The starting design is a 66-residue minibinder that lays its first strand alongside a strand of its target, ribosomal RNA large subunit methyltransferase H from Thermotogota. All structures and binding effects described here, however plausible, are computed predictions and not measurements.

Target: MNLEIYLTGKVKTKFILEGVEQYLKWIRPYHKIKITSFPLAGSTSANRDQIKKKEGERYLKALQNEKNVVVLHERGEELSSMEFATFIKKWQNSGTRKLIFIIGGPLGFSDNVLSQNWKKLSLSRMTFTHEMALLVLLEQLYRAETINRGMIYHY

Starting design: SKKKKEKIELKRKFLEVAAEVGEKRGYSVIEYVSEDDSFDELLVFIDNEKDLKKFLKEVMREFKKQ

This is the structural model for those sequences.
């Protein structure tokens, strides 16, 4: 199963990129991952609603006709690492070729994105930057794979 | 300007070829999009020199077909 991750904001912080590289290397035997970084809309928009709308329109355009989308959202369903592993395995067993994760900008998602019939998950009730959310997602994706394969990583 | 637009288009075509080759070879990529929805930057994760040389050779071969 191929994985795609869309996020708003650049991935440029050195220690983040080093961590992203490491987990991508560890995941590579199991999944190909493509990451797309959209720019922040804050420099071109006057207020929060306009910023969220512009950022949301990019997701809707990029993901039009996509059904297998997971929105990483603070009010989404919280899963344990074991439950997340089961979630990934169910998608893979369904014959899904591509699973898509989206990480919003600092203001969150527009109503148009949130109204889509897409699964909503929360990585934590804590707030993370987009770069940290990406890194945590990749770590949890690797952890899920080790759980599903009976590897020693998850205790 | 026309010259700037042609340069952006050439860059976009090259990065699209590179991303396709990277994906075909099973490398993970980060694609960066600019505000005008054009392809801005690409990171391809390759962990050894032999694979990097093969990747670059294939990218150039495929780009010449454009």
């Amino acid at each position: 199963m191929n994985l795609e991750i869309y996020l708003t904001g650049k991935v440029k912080t050195k220690f983040i990129l080093e961590g992203v590289e490491q987990y991508l290397k560890w995941i590579r035997p199991y999944h190909k991952i493509k990451i797309t970084s959209f720019p922040l809309a804050g420099s071109t928009s006057a207020n929060r609603d306009q910023i969220k709308k512009k950022e949301g329109e990019r997701y809707l355009k990029a993901l039009q006709n996509e059904k297998n989308v997971v929105v990483l959202h603070e009010r989404g369903e919280e899963l344990s690492s074991m439950e997340f592993a089961t979630f990934i395995k169910k998608w893979q067993n369904s014959g899904t070729r591509k699973l898509i994760f989206i990480i919003g900008g600092p203001l969150g998602f527009s109503d148009n994105v949130l109204s889509q019939n897409w699964k909503k998950l929360s990585l934590s009730r804590m707030t993370f930057t987009h770069e940290m959310a990406l890194l945590v997602l990749l770590e949890q994706l690797y952890r899920a794979e080790t759980i599903n394969r009976g590897m020693i990583y998850h205790y | 300007s026309k010259k700037k637009k042609e340069k952006i288009e050439l860059k976009r075509k090259f990065l699209e070829v590179a991303a396709e080759v990277g994906e075909k070879r099973g490398y993970s990529v980060i694609e960066y999009v600019s505000e005008d929805d054009s392809f801005d930057e690409l990171l391809v994760f390759i962990d050894n020199e032999k694979d990097l040389k093969k990747f670059l050779k294939e990218v150039m071969r495929e780009f010449k077909k454009q």

Binder Val29, Glu31 and Val33 pair backbone to backbone with target Ile35 and Ser37. Around this seam, binder Tyr32 rests against target Val11, and binder Phe45 against target Glu21 and Leu24 on a helix. Salt bridges join binder Glu23 to target Lys34 and binder Asp37 to target Arg58. Each step mutates the incumbent, the best binder so far.

## Step 1: Both strands

Val29 goes to Ile, Ile30 to Met, Leu43 to Tyr and Phe45 to Tyr. The first two touch target Lys34 and Ile35 respectively, Leu43 grazes target Leu17, and Phe45 lies on the target helix. The set is predicted to be favorable for binding and becomes the incumbent.

Ile29 adds a backbone hydrogen bond with target Ile33, Met30 reaches target Val11, Tyr43 settles on target Leu17, and Tyr45 keeps the helix contacts. Longer strand pairing and fuller packing probably help, though no single mutation can be credited.

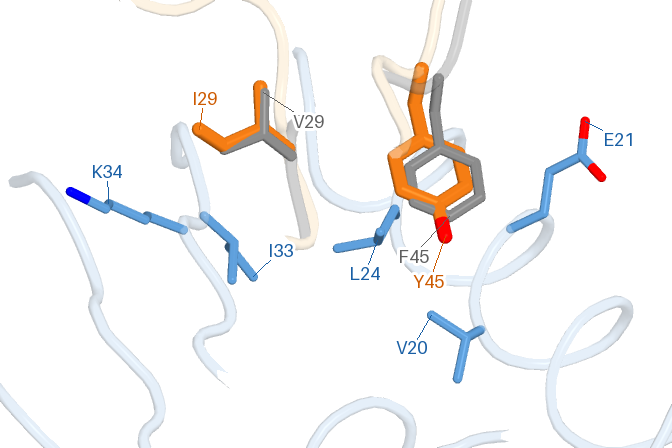
Val29 to Ile and Phe45 to Tyr near target Glu21, Leu24, Ile33 and Lys34, with old side chains gray, new ones orange and target residues blue. Only one of the repeated predictions is pictured each time, with dashes for its possible hydrogen bonds; some don't hold up in repeat predictions, and the text doesn't count them.

## Step 2: Along the seam

Gly26 goes to Ser, Glu31 to Pro, Tyr32 to Lys and Ser34 to Glu. Glu31 pairs with the target strand and Tyr32 touches target Lys10, Val11 and Ser37; the other two are peripheral. With these mutations, the binder is predicted to grip far worse.

No reliable pose emerges. Proline is a suspect, since it lacks the backbone NH used in strand pairing.

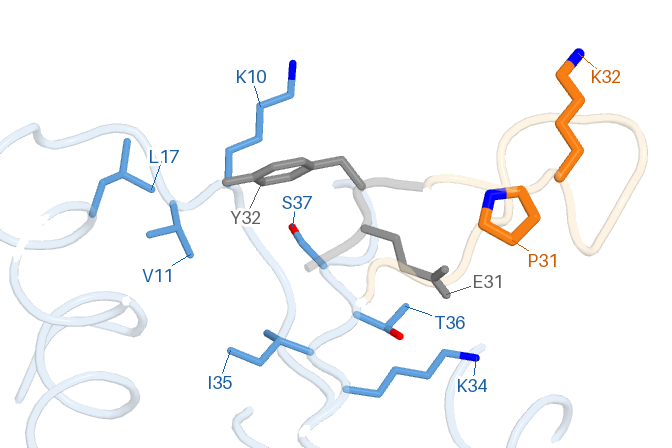
Glu31 to Pro and Tyr32 to Lys, overlaid on the incumbent's pose near target Val11, Ile35 and Ser37.

## Step 3: Positions 30, 43 and 51

Met30 goes to Lys, Tyr43 to Leu and Asp51 to Gln. Met30 lies against target Val11 and Ile35, Tyr43 meets target Leu17, and Asp51 skims target Arg28. The variant shows greatly reduced predicted binding.

Its placement is uncertain, but putting a lysine charge among nonpolar side chains is plausibly costly.

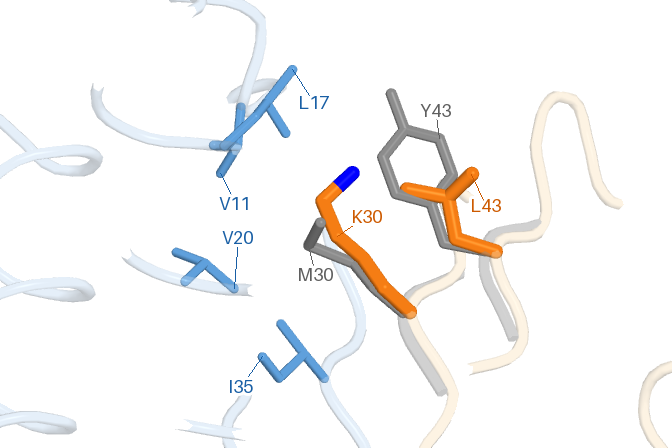
Met30 to Lys and Tyr43 to Leu, with target Val11, Leu17 and Ile35.

## Step 4: Aromatic side chains

Tyr27 goes to Trp, Glu31 to Tyr, Tyr32 to Phe and Tyr45 to Arg. Their partners include target Arg28, Lys34, Val11 and Leu24, respectively. Once these mutations are made, the modelled interaction is severely undermined.

There is no dependable pose to explain why. Phe32 lacks the hydroxyl that probably bonds to the backbone of target Val11, but any of the four could contribute.

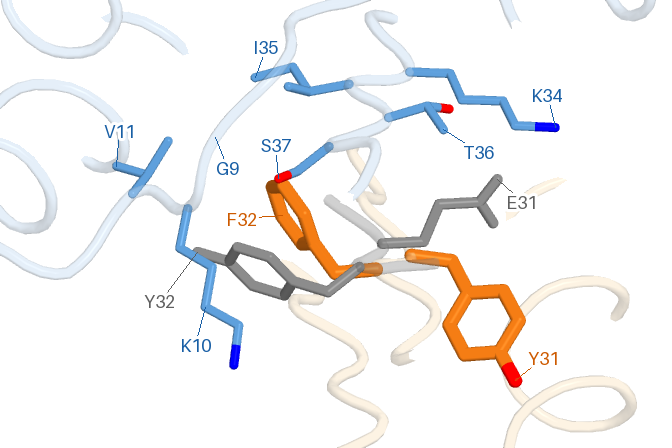
Tyr32 to Phe and Glu31 to Tyr, overlaid on the incumbent's pose near target Lys10, Val11 and Lys34.

## Step 5: Position 29

Ile29, which pairs with target Ile33 and Ile35 and leans on target Lys34, goes to Leu. The computed verdict is neutral, and the incumbent stays.

Leu29 makes the same contacts, suggesting that the exact branching of this side chain matters little.

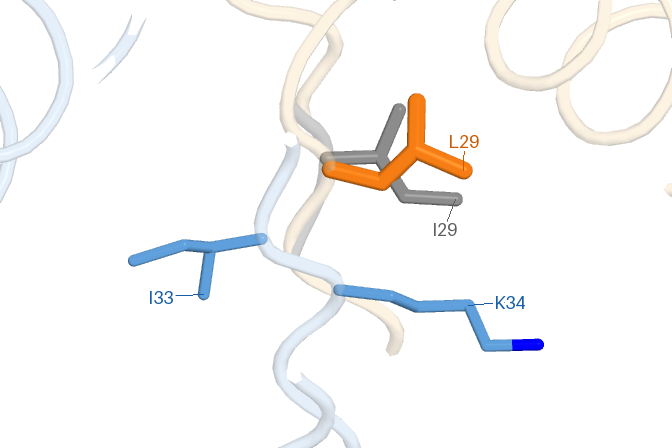
Ile29 to Leu beside target Ile33 and Lys34.

## Step 6: Both ends of the seam

Glu20 goes to Asp, Ser28 to Asp, Val33 to Pro and Tyr45 to Phe. Glu20 has no lasting contact, Ser28 and Tyr45 share target Leu24, and Val33 pairs with target Ser37. The combination is predicted to be strongly unfavorable.

Asp28 gains a salt bridge to target Arg28, but Pro33 loses the backbone bond and binder Tyr32 stops packing against target Val11. A frayed seam may outweigh the added charge pair.

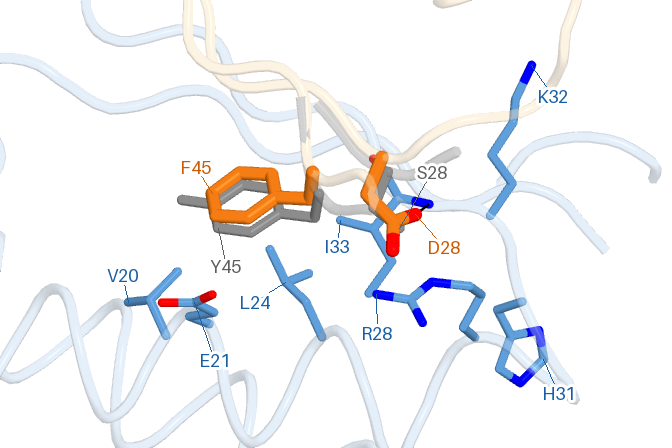
Ser28 to Asp and Tyr45 to Phe, with target Glu21, Leu24 and Arg28.

## Step 7: Positions 23, 27 and 45

Glu23 goes to Gln, Tyr27 to Glu and Tyr45 to Leu. Glu23 bridges to target Lys34, while the tyrosines cover target Glu21, Leu24 and Arg28. With these changes, the binder is expected to grip much worse.

The variant cannot be placed with confidence. Removing two broad rings from the target helix is one possible cause.

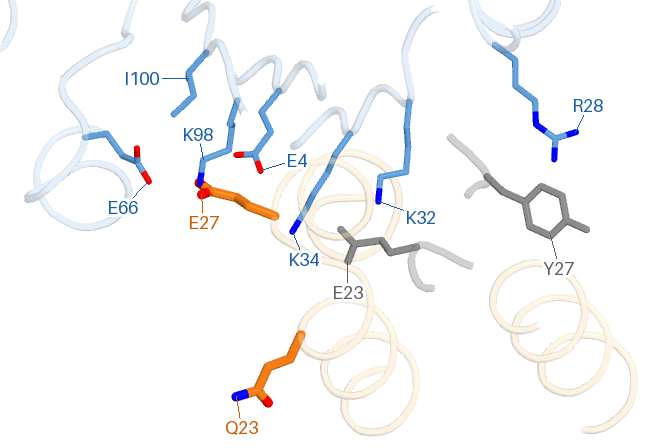
Glu23 to Gln and Tyr27 to Glu, overlaid on the incumbent's pose near target Arg28, Lys32 and Lys34.

## Step 8: Positions 28, 31, 37 and 43

Ser28 goes to Asn, Glu31 to Gln, Asp37 to Gly and Tyr43 to Ile. Ser28 touches target Leu24 and Ile33, the acids bridge to target Lys34, Arg58 and Lys61, and Tyr43 meets target Leu17. The variant shows essentially unchanged predicted binding and is not kept.

Those bridges and the target Leu17 contact vanish. Asn28 adds a hydrogen bond to the backbone of target Leu24, and binder Glu41 bridges to target Lys10. The gains may offset the losses, or the lost contacts may be worth little.

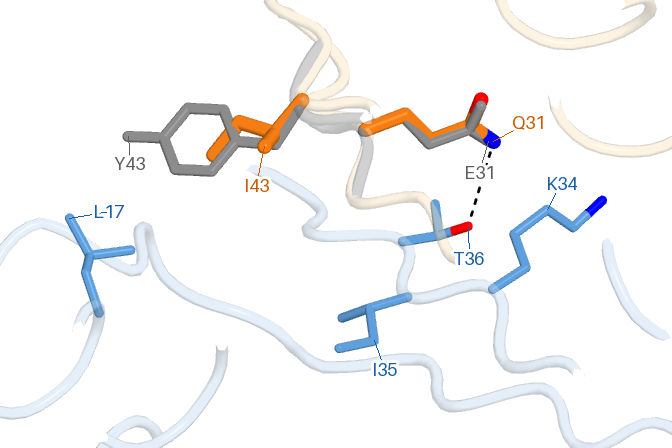
Glu31 to Gln and Tyr43 to Ile, with target Leu17, Lys34 and Thr36.

## Step 9: Position 43

Tyr43, on the second strand against target Leu17, goes to Arg. Once this mutation is made, the predicted interaction is strengthened, and Arg43 is carried forward.

Arginine also lies against target Leu17, as its long aliphatic stem allows. The gain belongs to this mutation, but no new contact explains it.

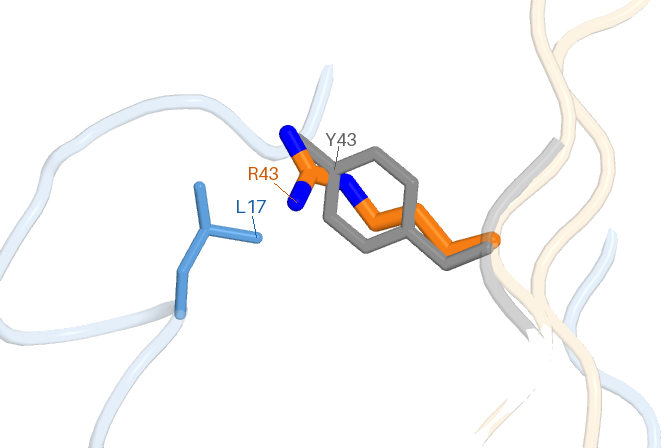
Tyr43 to Arg beside target Leu17.

## Step 10: Positions 31, 32 and 45

Glu31 goes to His, Tyr32 to Trp and Tyr45 to Ile. Glu31 bridges to target Lys34, Tyr32 bonds to the backbone of target Val11, and Tyr45 covers target Glu21 and Leu24. The computed verdict is strongly unfavorable.

His31 keeps the strand pairing and Ile45 still touches the helix, but Trp32 loses both packing and hydrogen bonding with target Val11. That site may suit tyrosine specifically; contacts gained elsewhere do not rescue the design.

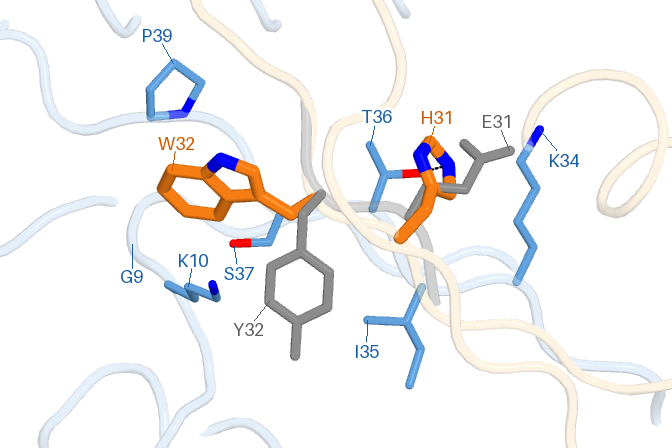
Glu31 to His and Tyr32 to Trp, with target Lys10, Lys34, Thr36 and Ser37.

## Step 11: Positions 25, 29 and 35

Arg25 goes to Gln, Ile29 to Gln and Glu35 to Ala. Arg25 has no regular target partner, Ile29 sits in the seam, and Glu35 touches target Pro39 and Arg58. The trio is predicted to be highly unfavorable for binding.

No trustworthy pose results. Polar glutamine may support the pairing strand less well than valine, isoleucine or leucine.

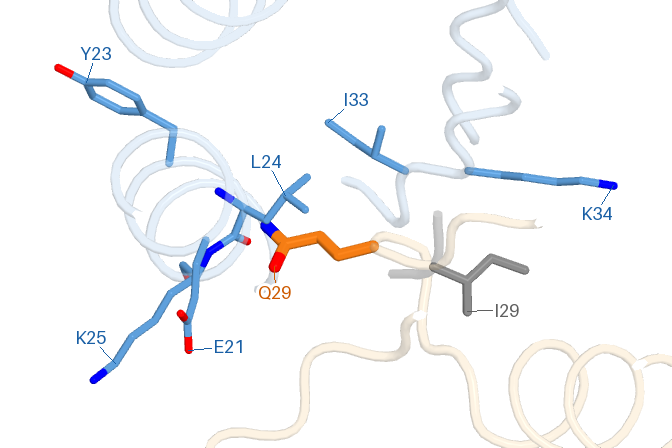
Ile29 to Gln, overlaid on the incumbent's pose near target Leu24, Ile33 and Lys34.

## Step 12: Strand end and second strand

Val33 goes to Pro, Ser34 to Asp, Arg43 to Ile and Tyr45 to Phe. Val33 pairs with target Ser37, Ser34 grazes target Pro39 and Arg58, and the last two cover target Leu17, Glu21 and Leu24. With this set, the modelled binder grips worse.

Although the Asp34 backbone bonds to target Arg58, Pro33 again forfeits its strand bond and Ile43 hardly reaches target Leu17. Either loss could contribute.

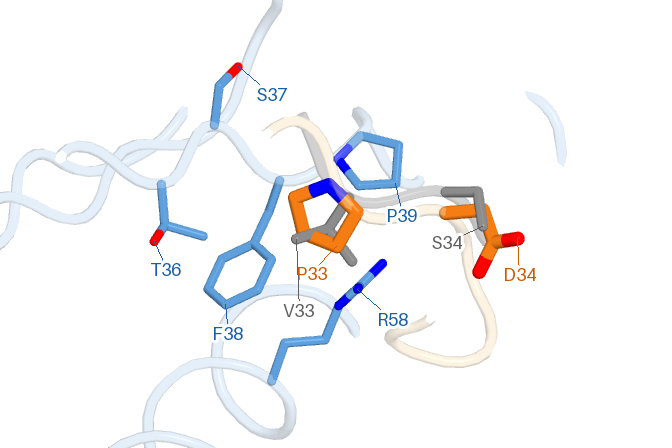
Val33 to Pro and Ser34 to Asp, with target Ser37, Phe38 and Arg58.

## Step 13: Positions 22, 31 and 33

Gly22 goes to Ala, Glu31 to Leu and Val33 to Leu. Gly22 makes no stable target contact, Glu31 engages target Lys34 and Thr36, and Val33 touches target Phe38. The variant shows improved predicted binding and becomes the incumbent.

Leu31 retains the backbone pairing while shedding glutamate's salt bridge and hydrogen bond, and Leu33 spans target Thr36 and Phe38. Broader nonpolar packing may help, as may alanine steadying the binder's first helix; their shares cannot be separated.

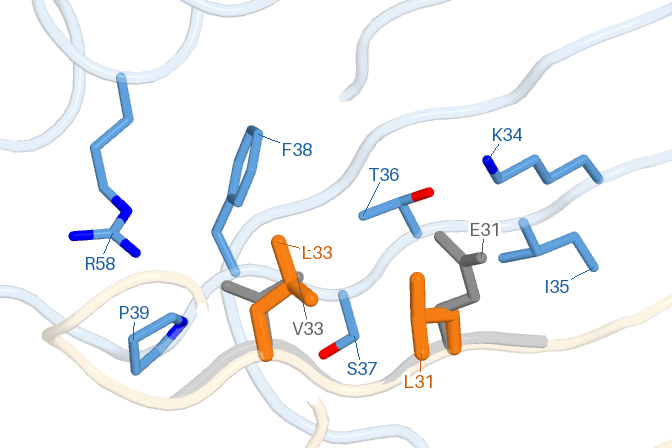
Val33 to Leu and Glu31 to Leu, with target Lys34, Thr36 and Phe38.

## Step 14: Positions 34, 35, 45 and 51

Ser34 goes to Ala, Glu35 to Asp, Tyr45 to His and Asp51 to Glu. The first two bond through their backbones to target Arg58, Tyr45 covers target Glu21 and Leu24, and Asp51 skims target Arg28. Once these mutations are made, the predicted interaction is undermined.

Asp35 and Glu51 form salt bridges to target Arg58 and Arg28, but the backbone bonds disappear, binder Asp37 loses target Arg58, and His45 all but leaves the helix. The new charge pairs seem insufficient compensation.

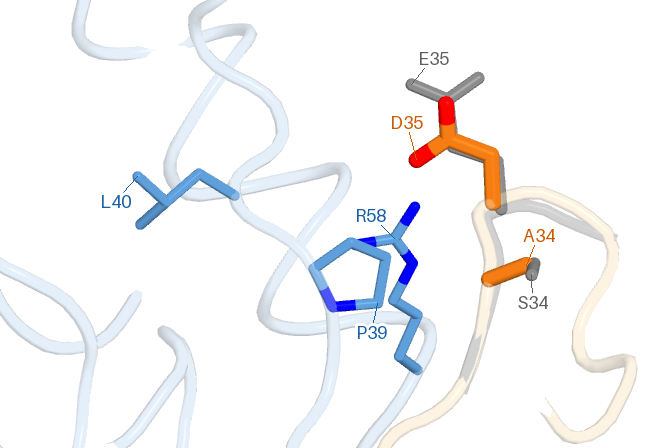
Glu35 to Asp and Ser34 to Ala, with target Pro39, Leu40 and Arg58.

## Step 15: First helix and following loop

Arg12 goes to Asp, Lys13 to Arg and Tyr27 to Phe. Only Tyr27 has a steady partner, target Arg28. The predicted verdict is neutral, so the incumbent stands.

Phe27 keeps that contact, which suggests the hydroxyl is dispensable here.

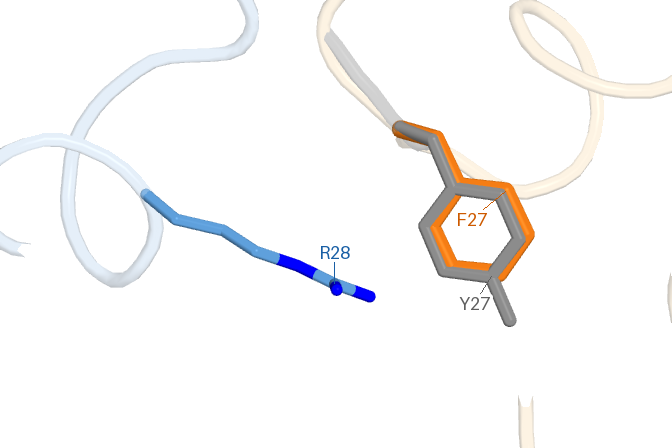
Tyr27 to Phe beside target Arg28.

## Step 16: Positions 23, 30, 43 and 47

Glu23 goes to Gln, Met30 to Ala, Arg43 to Gln and Asp47 to Asn. Glu23 holds target Lys32 and Lys34, Met30 touches target Val11 and Ile35, Arg43 meets target Leu17, and Asp47 is marginal. The set is computed to be very unfavorable.

Ala30 no longer reaches target Val11, both glutamines scarcely meet their partners, and binder Glu35 and Asp37 release target Arg58. Thinner packing around target Val11 and Leu17 is a likely contributor.

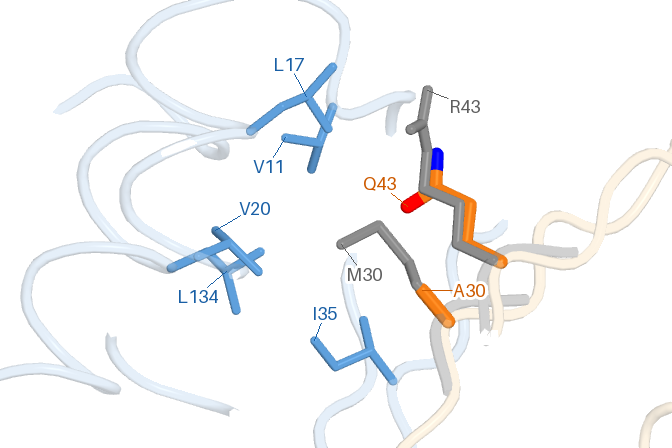
Met30 to Ala and Arg43 to Gln, with target Val11, Leu17 and Ile35.

## Step 17: Lysine at 23

Glu23, which bridges to target Lys34 and bonds through its backbone to target Lys32, goes to Lys. With this reversal, the binder is predicted to grip worse.

Lys23 only brushes target Lys32. The cost could come from lost contacts or from repulsion by the target's lysines.

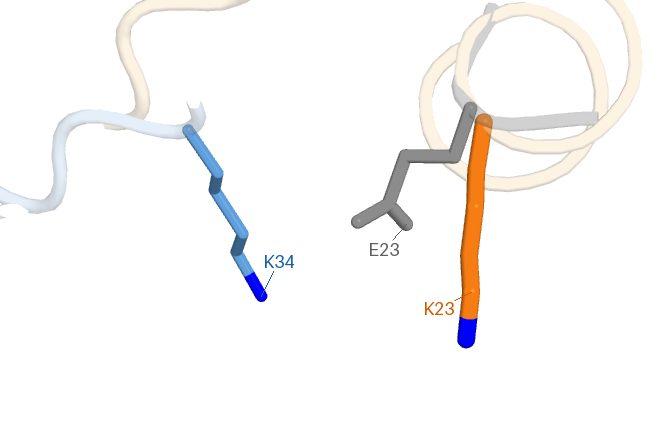
Glu23 to Lys beside target Lys34.

## Step 18: Glutamine at 23

Glu23, with those same two partners, now goes to Gln. The variant shows about the same predicted binding, and Glu23 stays.

Gln23 also gives up the contacts, so the lysine penalty more likely reflects repulsion. The large drops in steps 7 and 16 probably depend on their other mutations.

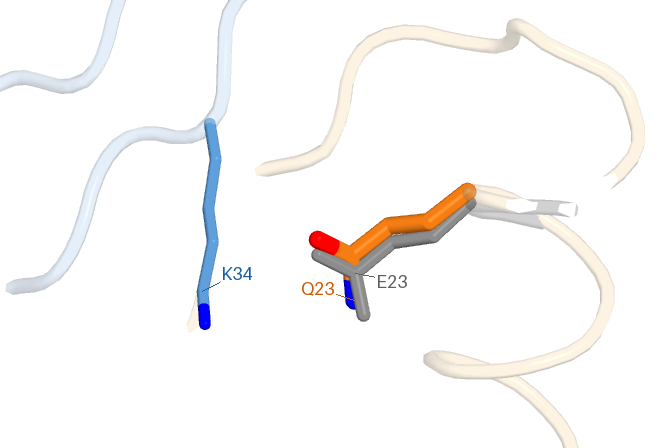
Glu23 to Gln beside target Lys34.

## Step 19: The first strand

Met30 goes to Ile, Leu31 to Gln, Leu33 to Lys and Ser34 to Glu. Met30 reaches target Val11, the leucines pair with the target strand, and Ser34 bonds to target Arg58. Once these mutations are made, the modelled interaction is weakened.

Gln31 adds contacts with target Lys34 and Thr36, but Ile30 loses target Val11, Lys33 loses target Thr36, and Glu34 loses target Arg58. The strand pairing survives, so the cost probably lies in the contacts around it.

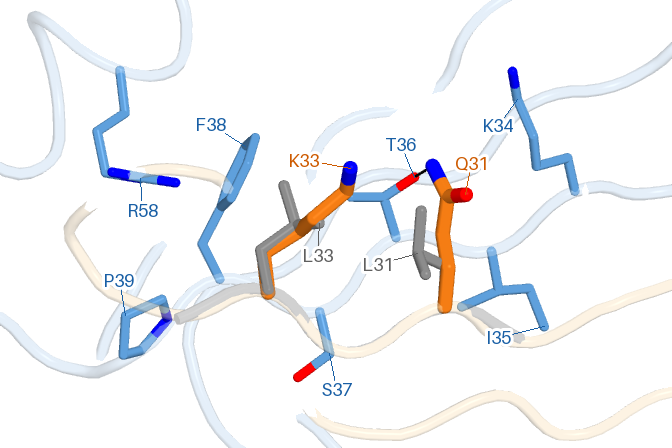
Leu31 to Gln and Leu33 to Lys, with target Lys34, Thr36 and Phe38.

## What this target wants

The best design is the incumbent from step 13, predicted to bind far better than the start. Its new residues are Ala22, Ile29, Met30, Leu31, Leu33, Arg43 and Tyr45.

Final design: SKKKKEKIELKRKFLEVAAEVAEKRGYSIMLYLSEDDSFDELRVYIDNEKDLKKFLKEVMREFKKQ

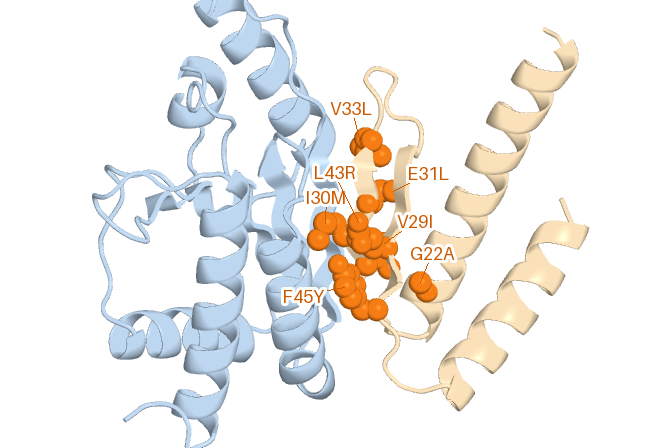
The final complex, with the target pale blue, the binder pale orange and side chains that differ from the start as orange spheres.

The predictions favor unbroken backbone pairing from binder positions 29, 31 and 33 to target Ile33, Ile35 and Ser37, with Ile or Leu at 29 and leucines at 31 and 33. They also favor a long nonpolar side chain at binder position 30 and tyrosine at 32, both reaching target Val11. Along the target's helical surface, they favor binder Arg43 against target Leu17, binder Tyr45 against target Glu21 and Leu24, and Tyr or Phe at binder position 27 against target Arg28. Only the Arg43 gain is isolated; most other preferences are inferred from grouped mutations.

The predictions argue against proline in the pairing strand, a short or charged residue at binder position 30, and a positive charge at 23. Individual salt bridges appear negotiable: several disappear without predicted cost, and new ones do not rescue designs that lose backbone bonds and packing.